# A nanobody interface with a plasmid maintenance system killer protein

## Target and site

The target is a bacterial plasmid maintenance system killer protein, possibly a single domain of it.

Target sequence: MRLEFAKAELRSLWEVEKFRIKGLDPEAVTAYRKKVNLLQAASSEVELRNFRALNLEKLKGDRQGQYSIRLTRKWRLILQFKTDHEGRVVVVLELCDYH

Its largely helical site is addressed by a nanobody (VHH).

Starting nanobody sequence: EVQLVESGGGVVQPGGSLRLSCAASGFRVSTSFVYWYRQAAGIERELIASIIYDGDTQYVDSVKGRFTISRDNSENTMYLQMNSLRAEDTGLYYCAAQAPINRDPGIFRFKLYWGQGTLVTVSS

Backbone model:
Amino acid sequence: MRLEFAKAELRSLWEVEKFRIKGLDPEAVTAYRKKVNLLQAASSEVELRNFRALNLEKLKGDRQGQYSIRLTRKWRLILQFKTDHEGRVVVVLELCDYH
Amino acid sequence: EVQLVESGGGVVQPGGSLRLSCAASGFRVSTSFVYWYRQAAGIERELIASIIYDGDTQYVDSVKGRFTISRDNSENTMYLQMNSLRAEDTGLYYCAAQAPINRDPGIFRFKLYWGQGTLVTVSS
């Protein structure tokens, strides 16, 4: 899928080798880069469900229409999916500390 | 230029095994994300396996435990070992890689590059 990022720091975390976010441990940075590359490689969210280790979950309530994937025990990545005239797009919305 | 060339496809009976190879040039598999996809007739290409530079692997549930992705960094080659093959595994198998575009030091711009595919037919 084509990638979009809701914030410049999320793109920089993916693209800039030395870029870091305060409070985001090295394991989470590595997992973030791995999972974002997988999002680029997959054709849709339907395909992502076939990777059980992602733990793709549809969110409810205030996050209705959003999804999460697991990065580490502590961190999740919040996503949104859309279709435009060029195909399916995944929007990387935010990093979320659940534990 | 980045090139990926698959080989090792063929006809095999159910329960049989095949080993697919993907020879890479223009980038190093040791620093890249590498994928196998398959495409059955009339279906969109599906991602089935990945290996990244640290050796971490992922599989879709339908192949997990039967297929093993691996690489040989000295040969700049990736492999897909396919065991316990089923008729539903029939299709074109593509290797793909996300290689960093070599623009600026410490800046990664990943692009997905594709091979031409190798045919696997599982029939009795």

Numbering is sequential along each chain and follows no antibody scheme. In the starting design, CDR3 lies along target residues Trp14 to Glu17 and reaches Asn37 and Gln40. CDR1 and CDR2 meet the target helix carrying Lys34, Asn37 and Ala41, while framework residues cover target Ala41 and a patch around Glu47, Asn50, Phe51 and Arg52.

All structures and binding outcomes described here are computed, and none is measured. Each mutant is made from, and compared with, the current lead, meaning the best design so far.

## CDR1 and the central helix

The first mutant carries F33W, and the predicted outcome for binding is essentially no change. Binder Phe33 rests against target Lys34 and Asn37, and tryptophan keeps both contacts while also reaching target Arg33. The larger ring appears to fit without adding much, and the starting design remains the current lead.

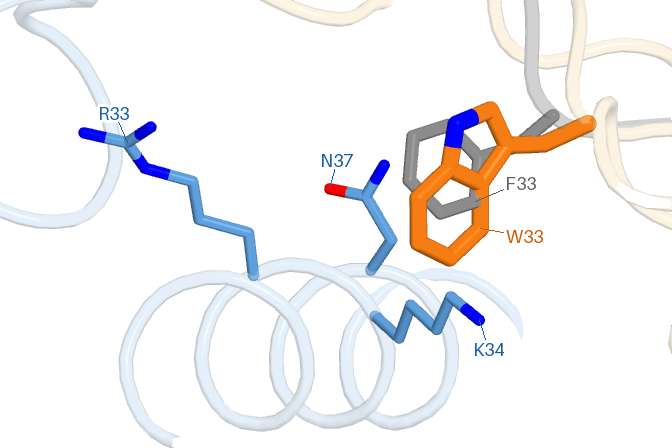
F33W beside target Arg33, Lys34 and Asn37, with the old side chain gray, the new one orange and target residues blue. These views use one predicted model apiece and draw its polar contacts as dashes; the discussion ignores those that don't recur across predictions.

For F33Y+Y35I, predicted binding is about level with the current lead. The pose shifts: binder Tyr33 lies against target Leu38, Ala41 and Phe51, while Ile35 loses the Ala41 contact that Tyr35 makes. CDR2 gains packing on target Lys34, Leu38 and Phe51, but binder Tyr37 and Leu47 lose their hydrogen bonds to the target. Gains and losses may cancel, and neither replacement is kept.

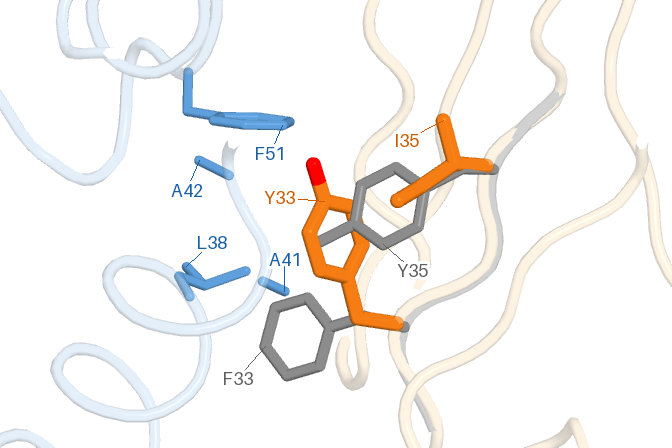
F33Y+Y35I, with the old binder laid onto the new pose, beside target Leu38, Ala41, Ala42 and Phe51.

When F33K is introduced, predicted binding is greatly weakened. The mutant has no reliable pose, so its contacts cannot be read. A plausible cause is the exchange of aromatic packing for a positive charge next to target Arg33 and Lys34. The binder keeps Phe33.

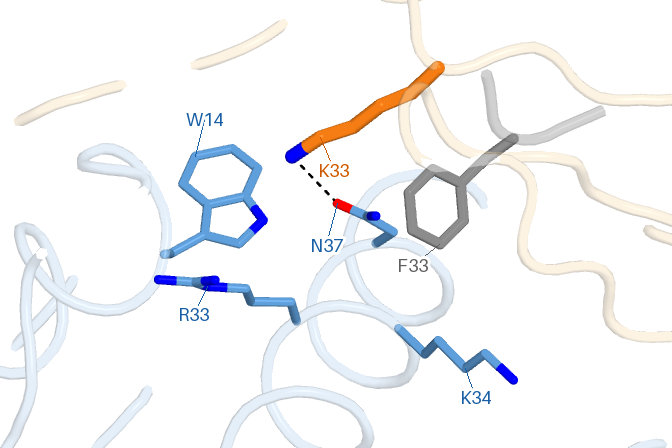
F33K beside target Trp14, Arg33, Lys34 and Asn37.

## The CDR loops along the helix and the Trp14 segment

With F108L applied, binding is expected to be maintained. Binder Leu108 preserves the backbone hydrogen bond to target Glu15 and the packing against Glu15 and Glu17, suggesting that a ring is dispensable here. Binder Asp61 loses its backbone hydrogen bond to target Asn50, and binder Ile107 its contact with Val16, at no evident cost. The replacement is not carried forward.

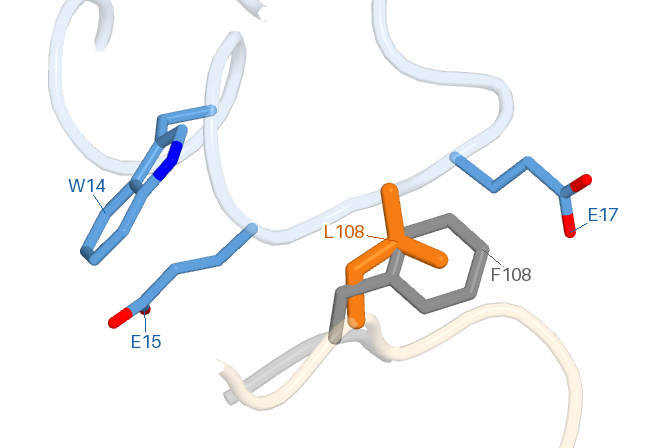
F108L beside target Trp14, Glu15 and Glu17.

The prediction for Y35K+Q98T is that binding deteriorates sharply. In the current lead, binder Tyr35 covers target Ala41, and binder Gln98 hydrogen-bonds to target Gln40 and the Asn37 backbone. The mutant cannot be placed with confidence. Lysine may suit the small nonpolar Ala41 poorly, and threonine may be too short for those bonds, but the effects cannot be separated. Both replacements are dropped.

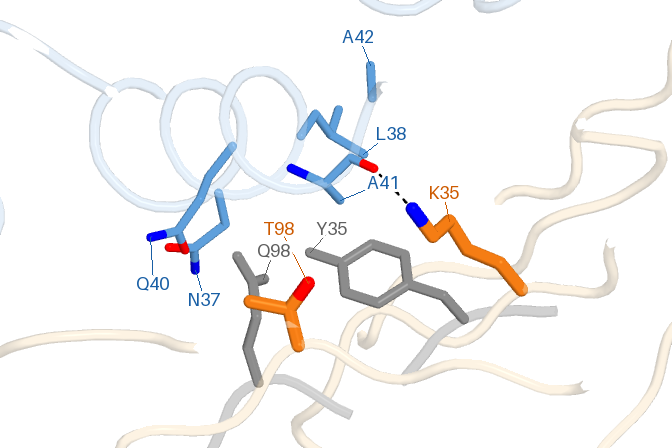
Y35K+Q98T beside target Asn37, Leu38, Gln40, Ala41 and Ala42.

The binder next receives Y53H, and the computed outcome is no appreciable change. Binder Tyr53 only grazes target Thr30, and histidine similarly brushes target Lys34. Neither ring appears to contribute much in this background, and Tyr53 stays.

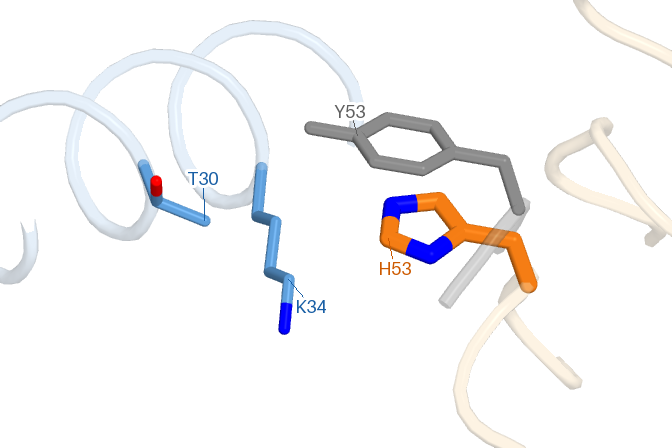
Y53H beside target Thr30 and Lys34.

For F33V, predicted binding is weaker than that of the current lead. No dependable pose emerges, but the short, branched valine probably cannot cover target Lys34 and Asn37 as the phenyl ring does. The mutant is set aside.

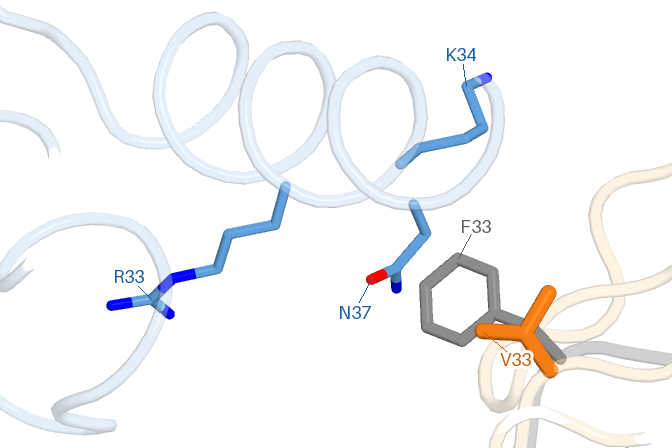
F33V beside target Arg33, Lys34 and Asn37.

When F110H is introduced, modelled binding is left essentially unchanged. Binder Phe110 sits against target Trp14 and Asn37, with a hydrogen bond from its backbone to Gln40. Histidine keeps that bond and the Trp14 packing, gives up the Asn37 packing, and hydrogen-bonds to both Trp14 and Asn37. Binder Phe108 also gains contact with target Arg33. The new bonds may only repay the cost of burying a polar ring, and the replacement is not kept.

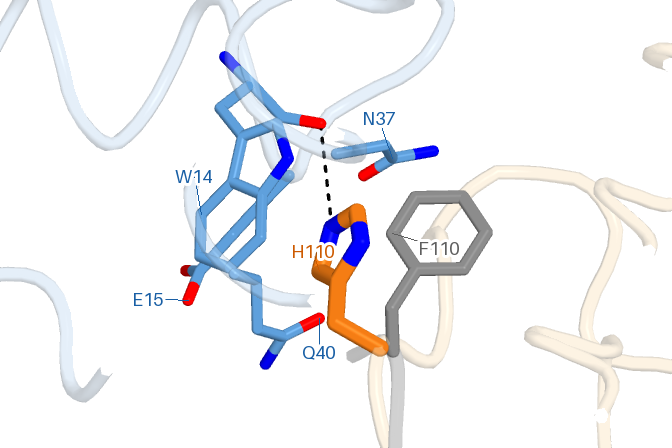
F110H beside target Trp14, Glu15, Asn37 and Gln40.

With F33V+R103P applied, binding is expected to be reduced. Binder Arg103 has no stable target contact to lose, and the mutant's pose is uncertain. Because F33V alone also lowers predicted binding, loss of the ring could account for the result, with no clear rescue by proline. The starting design remains the current lead.

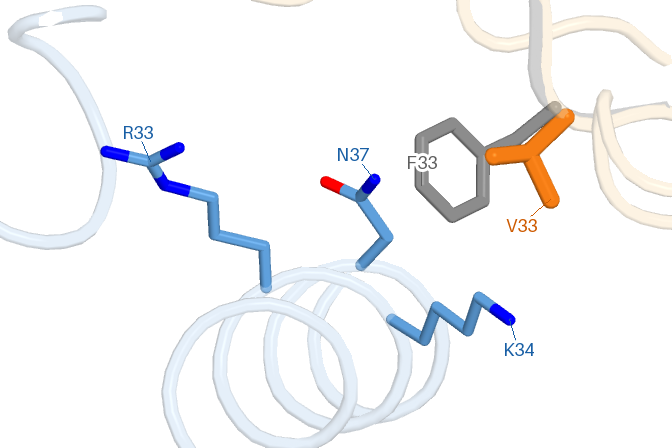
F33V, from F33V+R103P, beside target Arg33, Lys34 and Asn37.

The prediction for F110W is that binding improves. Binder Trp110 has the same partners as phenylalanine, lying against target Trp14 and Asn37 and bonding through its backbone to Gln40. The broader indole may cover this surface more fully than a phenyl or imidazole ring, although the contacts alone do not show this. The mutant becomes the current lead.

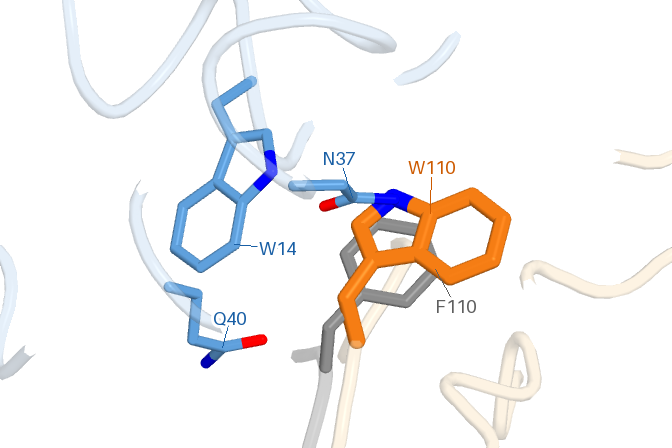
F110W beside target Trp14, Asn37 and Gln40.

## CDR2 at target Lys34 and Phe51

The replacement I52D is made, and the predicted outcome for binding is an improvement. Binder Ile52 only packs against target Lys34, whereas aspartate keeps that contact and adds a salt bridge. Binder Asp54 and Asp56 already pair with this lysine, so the added carboxylate probably reinforces an acidic cluster around its positive charge. I52D joins F110W in the current lead.

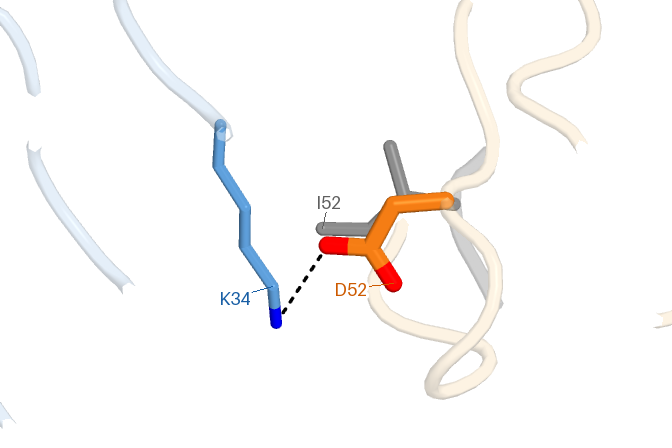
I52D beside target Lys34.

For V34L+Q58L, computed binding is improved relative to the current lead. Binder position 34 makes no persistent target contact before or after. Binder Leu58 lies against target Phe51 as glutamine does, and the backbone hydrogen bond between binder Asp61 and target Asn50, absent in the preceding lead, returns. Nonpolar leucine plausibly suits the phenyl ring better, but neither replacement is tested alone. Both are carried forward.

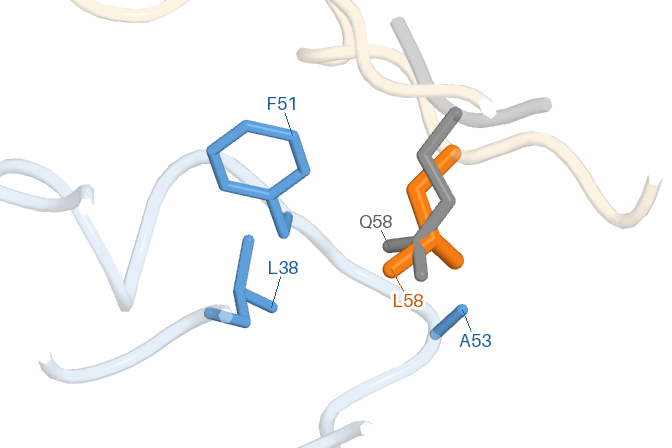
Q58L, from V34L+Q58L, beside target Leu38, Phe51 and Ala53.

## CDR3 and the flanks of the site

When N102S is introduced, predicted binding stays much the same. Neither asparagine nor serine at this CDR3 position engages the target steadily, which is consistent with a neutral exchange. The binder keeps Asn102.

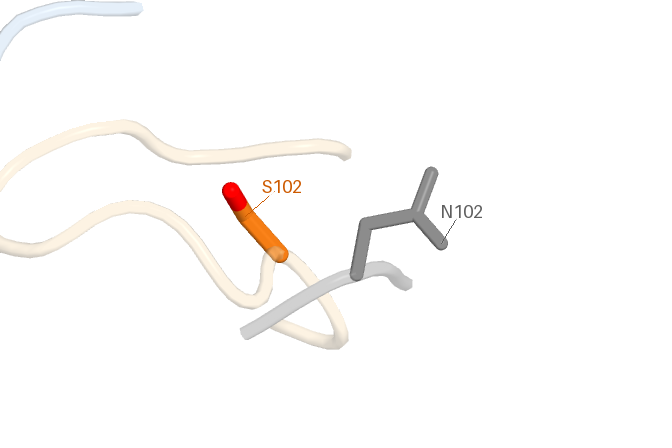
N102S, with no target residue close enough to be drawn.

With F33V+F108R applied, binding is expected to be maintained. Binder Val33 loses the packing on target Lys34 and only skims Asn37. Binder Arg108 keeps the backbone bond to target Glu15 and the Glu17 packing, loses packing on Glu15 and Arg33, and forms a salt bridge with Glu17. Elsewhere, binder Asp54 gains packing on target Lys34, and binder Leu47 loses contact with target Ala42. The salt bridge may offset the valine, or the improved background may tolerate it better. The pair is not adopted.

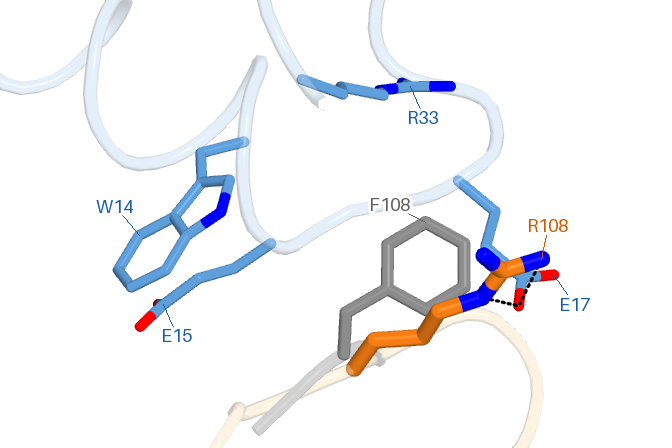
F108R, from F33V+F108R, beside target Trp14, Glu15, Glu17 and Arg33.

The prediction for L58Y is that binding deteriorates. Tyrosine retains contact with target Phe51 and reaches Ala53, but binder Asp61 loses both its backbone bond to target Asn50 and its packing against target Arg52. The bulkier ring may displace the neighbouring framework from the target. The binder keeps Leu58.

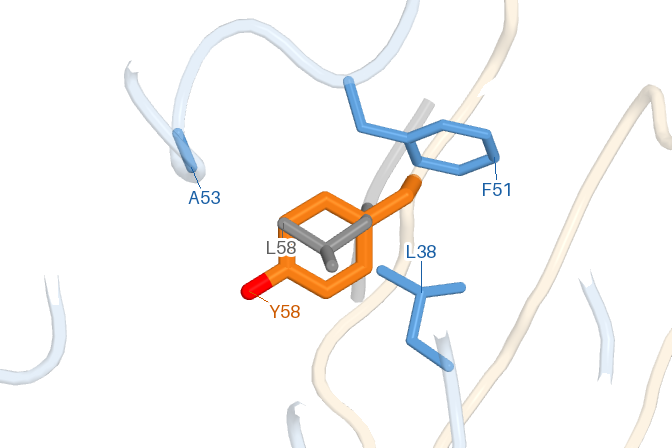
L58Y beside target Leu38, Phe51 and Ala53.

The binder receives A99V+P100N, and the computed outcome for binding is an improvement. Neither position holds a steady target contact before or after, so the contacts do not explain the gain. An effect on CDR3 conformation beside binder Gln98 is possible, and neither replacement can be credited separately. The pair enters the current lead.

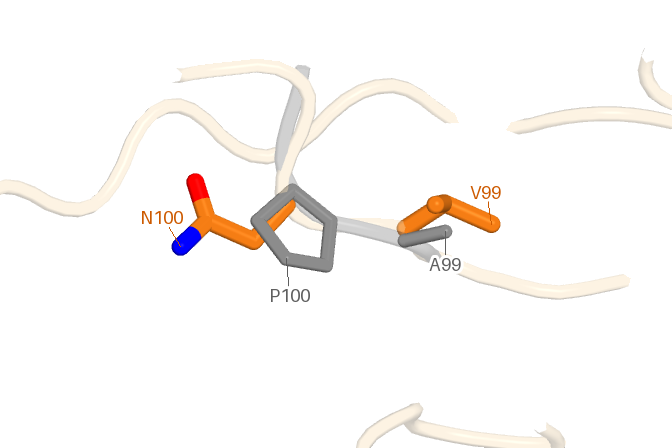
A99V+P100N, with no target residue close enough to be drawn.

## The whole interface

The best design of the series is V34L+I52D+Q58L+A99V+P100N+F110W. Its predicted binding is far better than that of the start, and its interface is modelled with confidence.

Final nanobody sequence: EVQLVESGGGVVQPGGSLRLSCAASGFRVSTSFLYWYRQAAGIERELIASIDYDGDTLYVDSVKGRFTISRDNSENTMYLQMNSLRAEDTGLYYCAAQVNINRDPGIFRWKLYWGQGTLVTVSS

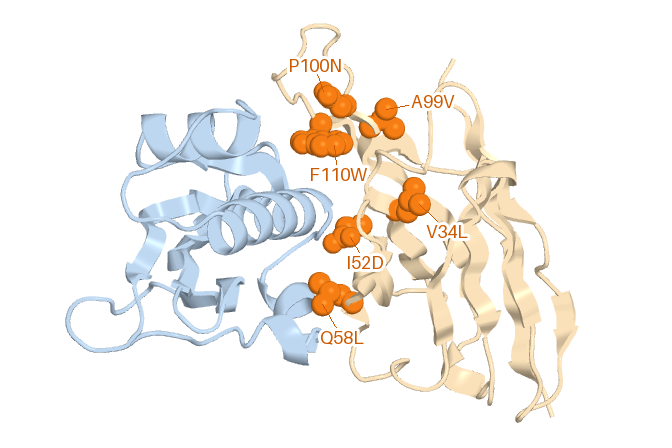
The final complex, with the target pale blue, the binder pale orange and side chains that differ from the start as orange spheres.

The predictions favor acidic side chains at binder positions 52, 54 and 56 around target Lys34, and a large aromatic, Trp110, against target Trp14 and Asn37. Along the helix, they favor an aromatic at binder position 33, together with Tyr35 and the hydrogen bonds of Tyr37 and Gln98. The patch around target Phe51 is served by the binder's aliphatic Leu47, Leu58 and Val60 and the Asp61 backbone. Binder Gly106 and position 108 hold target Glu17 and Glu15 through backbone bonds, and the side chain at 108 can vary. Support for binder Leu34 with Leu58, and for Val99 with Asn100, applies only to the pairs.

The predictions disfavor lysine at binder position 33, tyrosine in place of Leu58, and the combination Y35K+Q98T. Valine at binder position 33 is also a risk, as it is tolerated only alongside Arg108 in an improved background.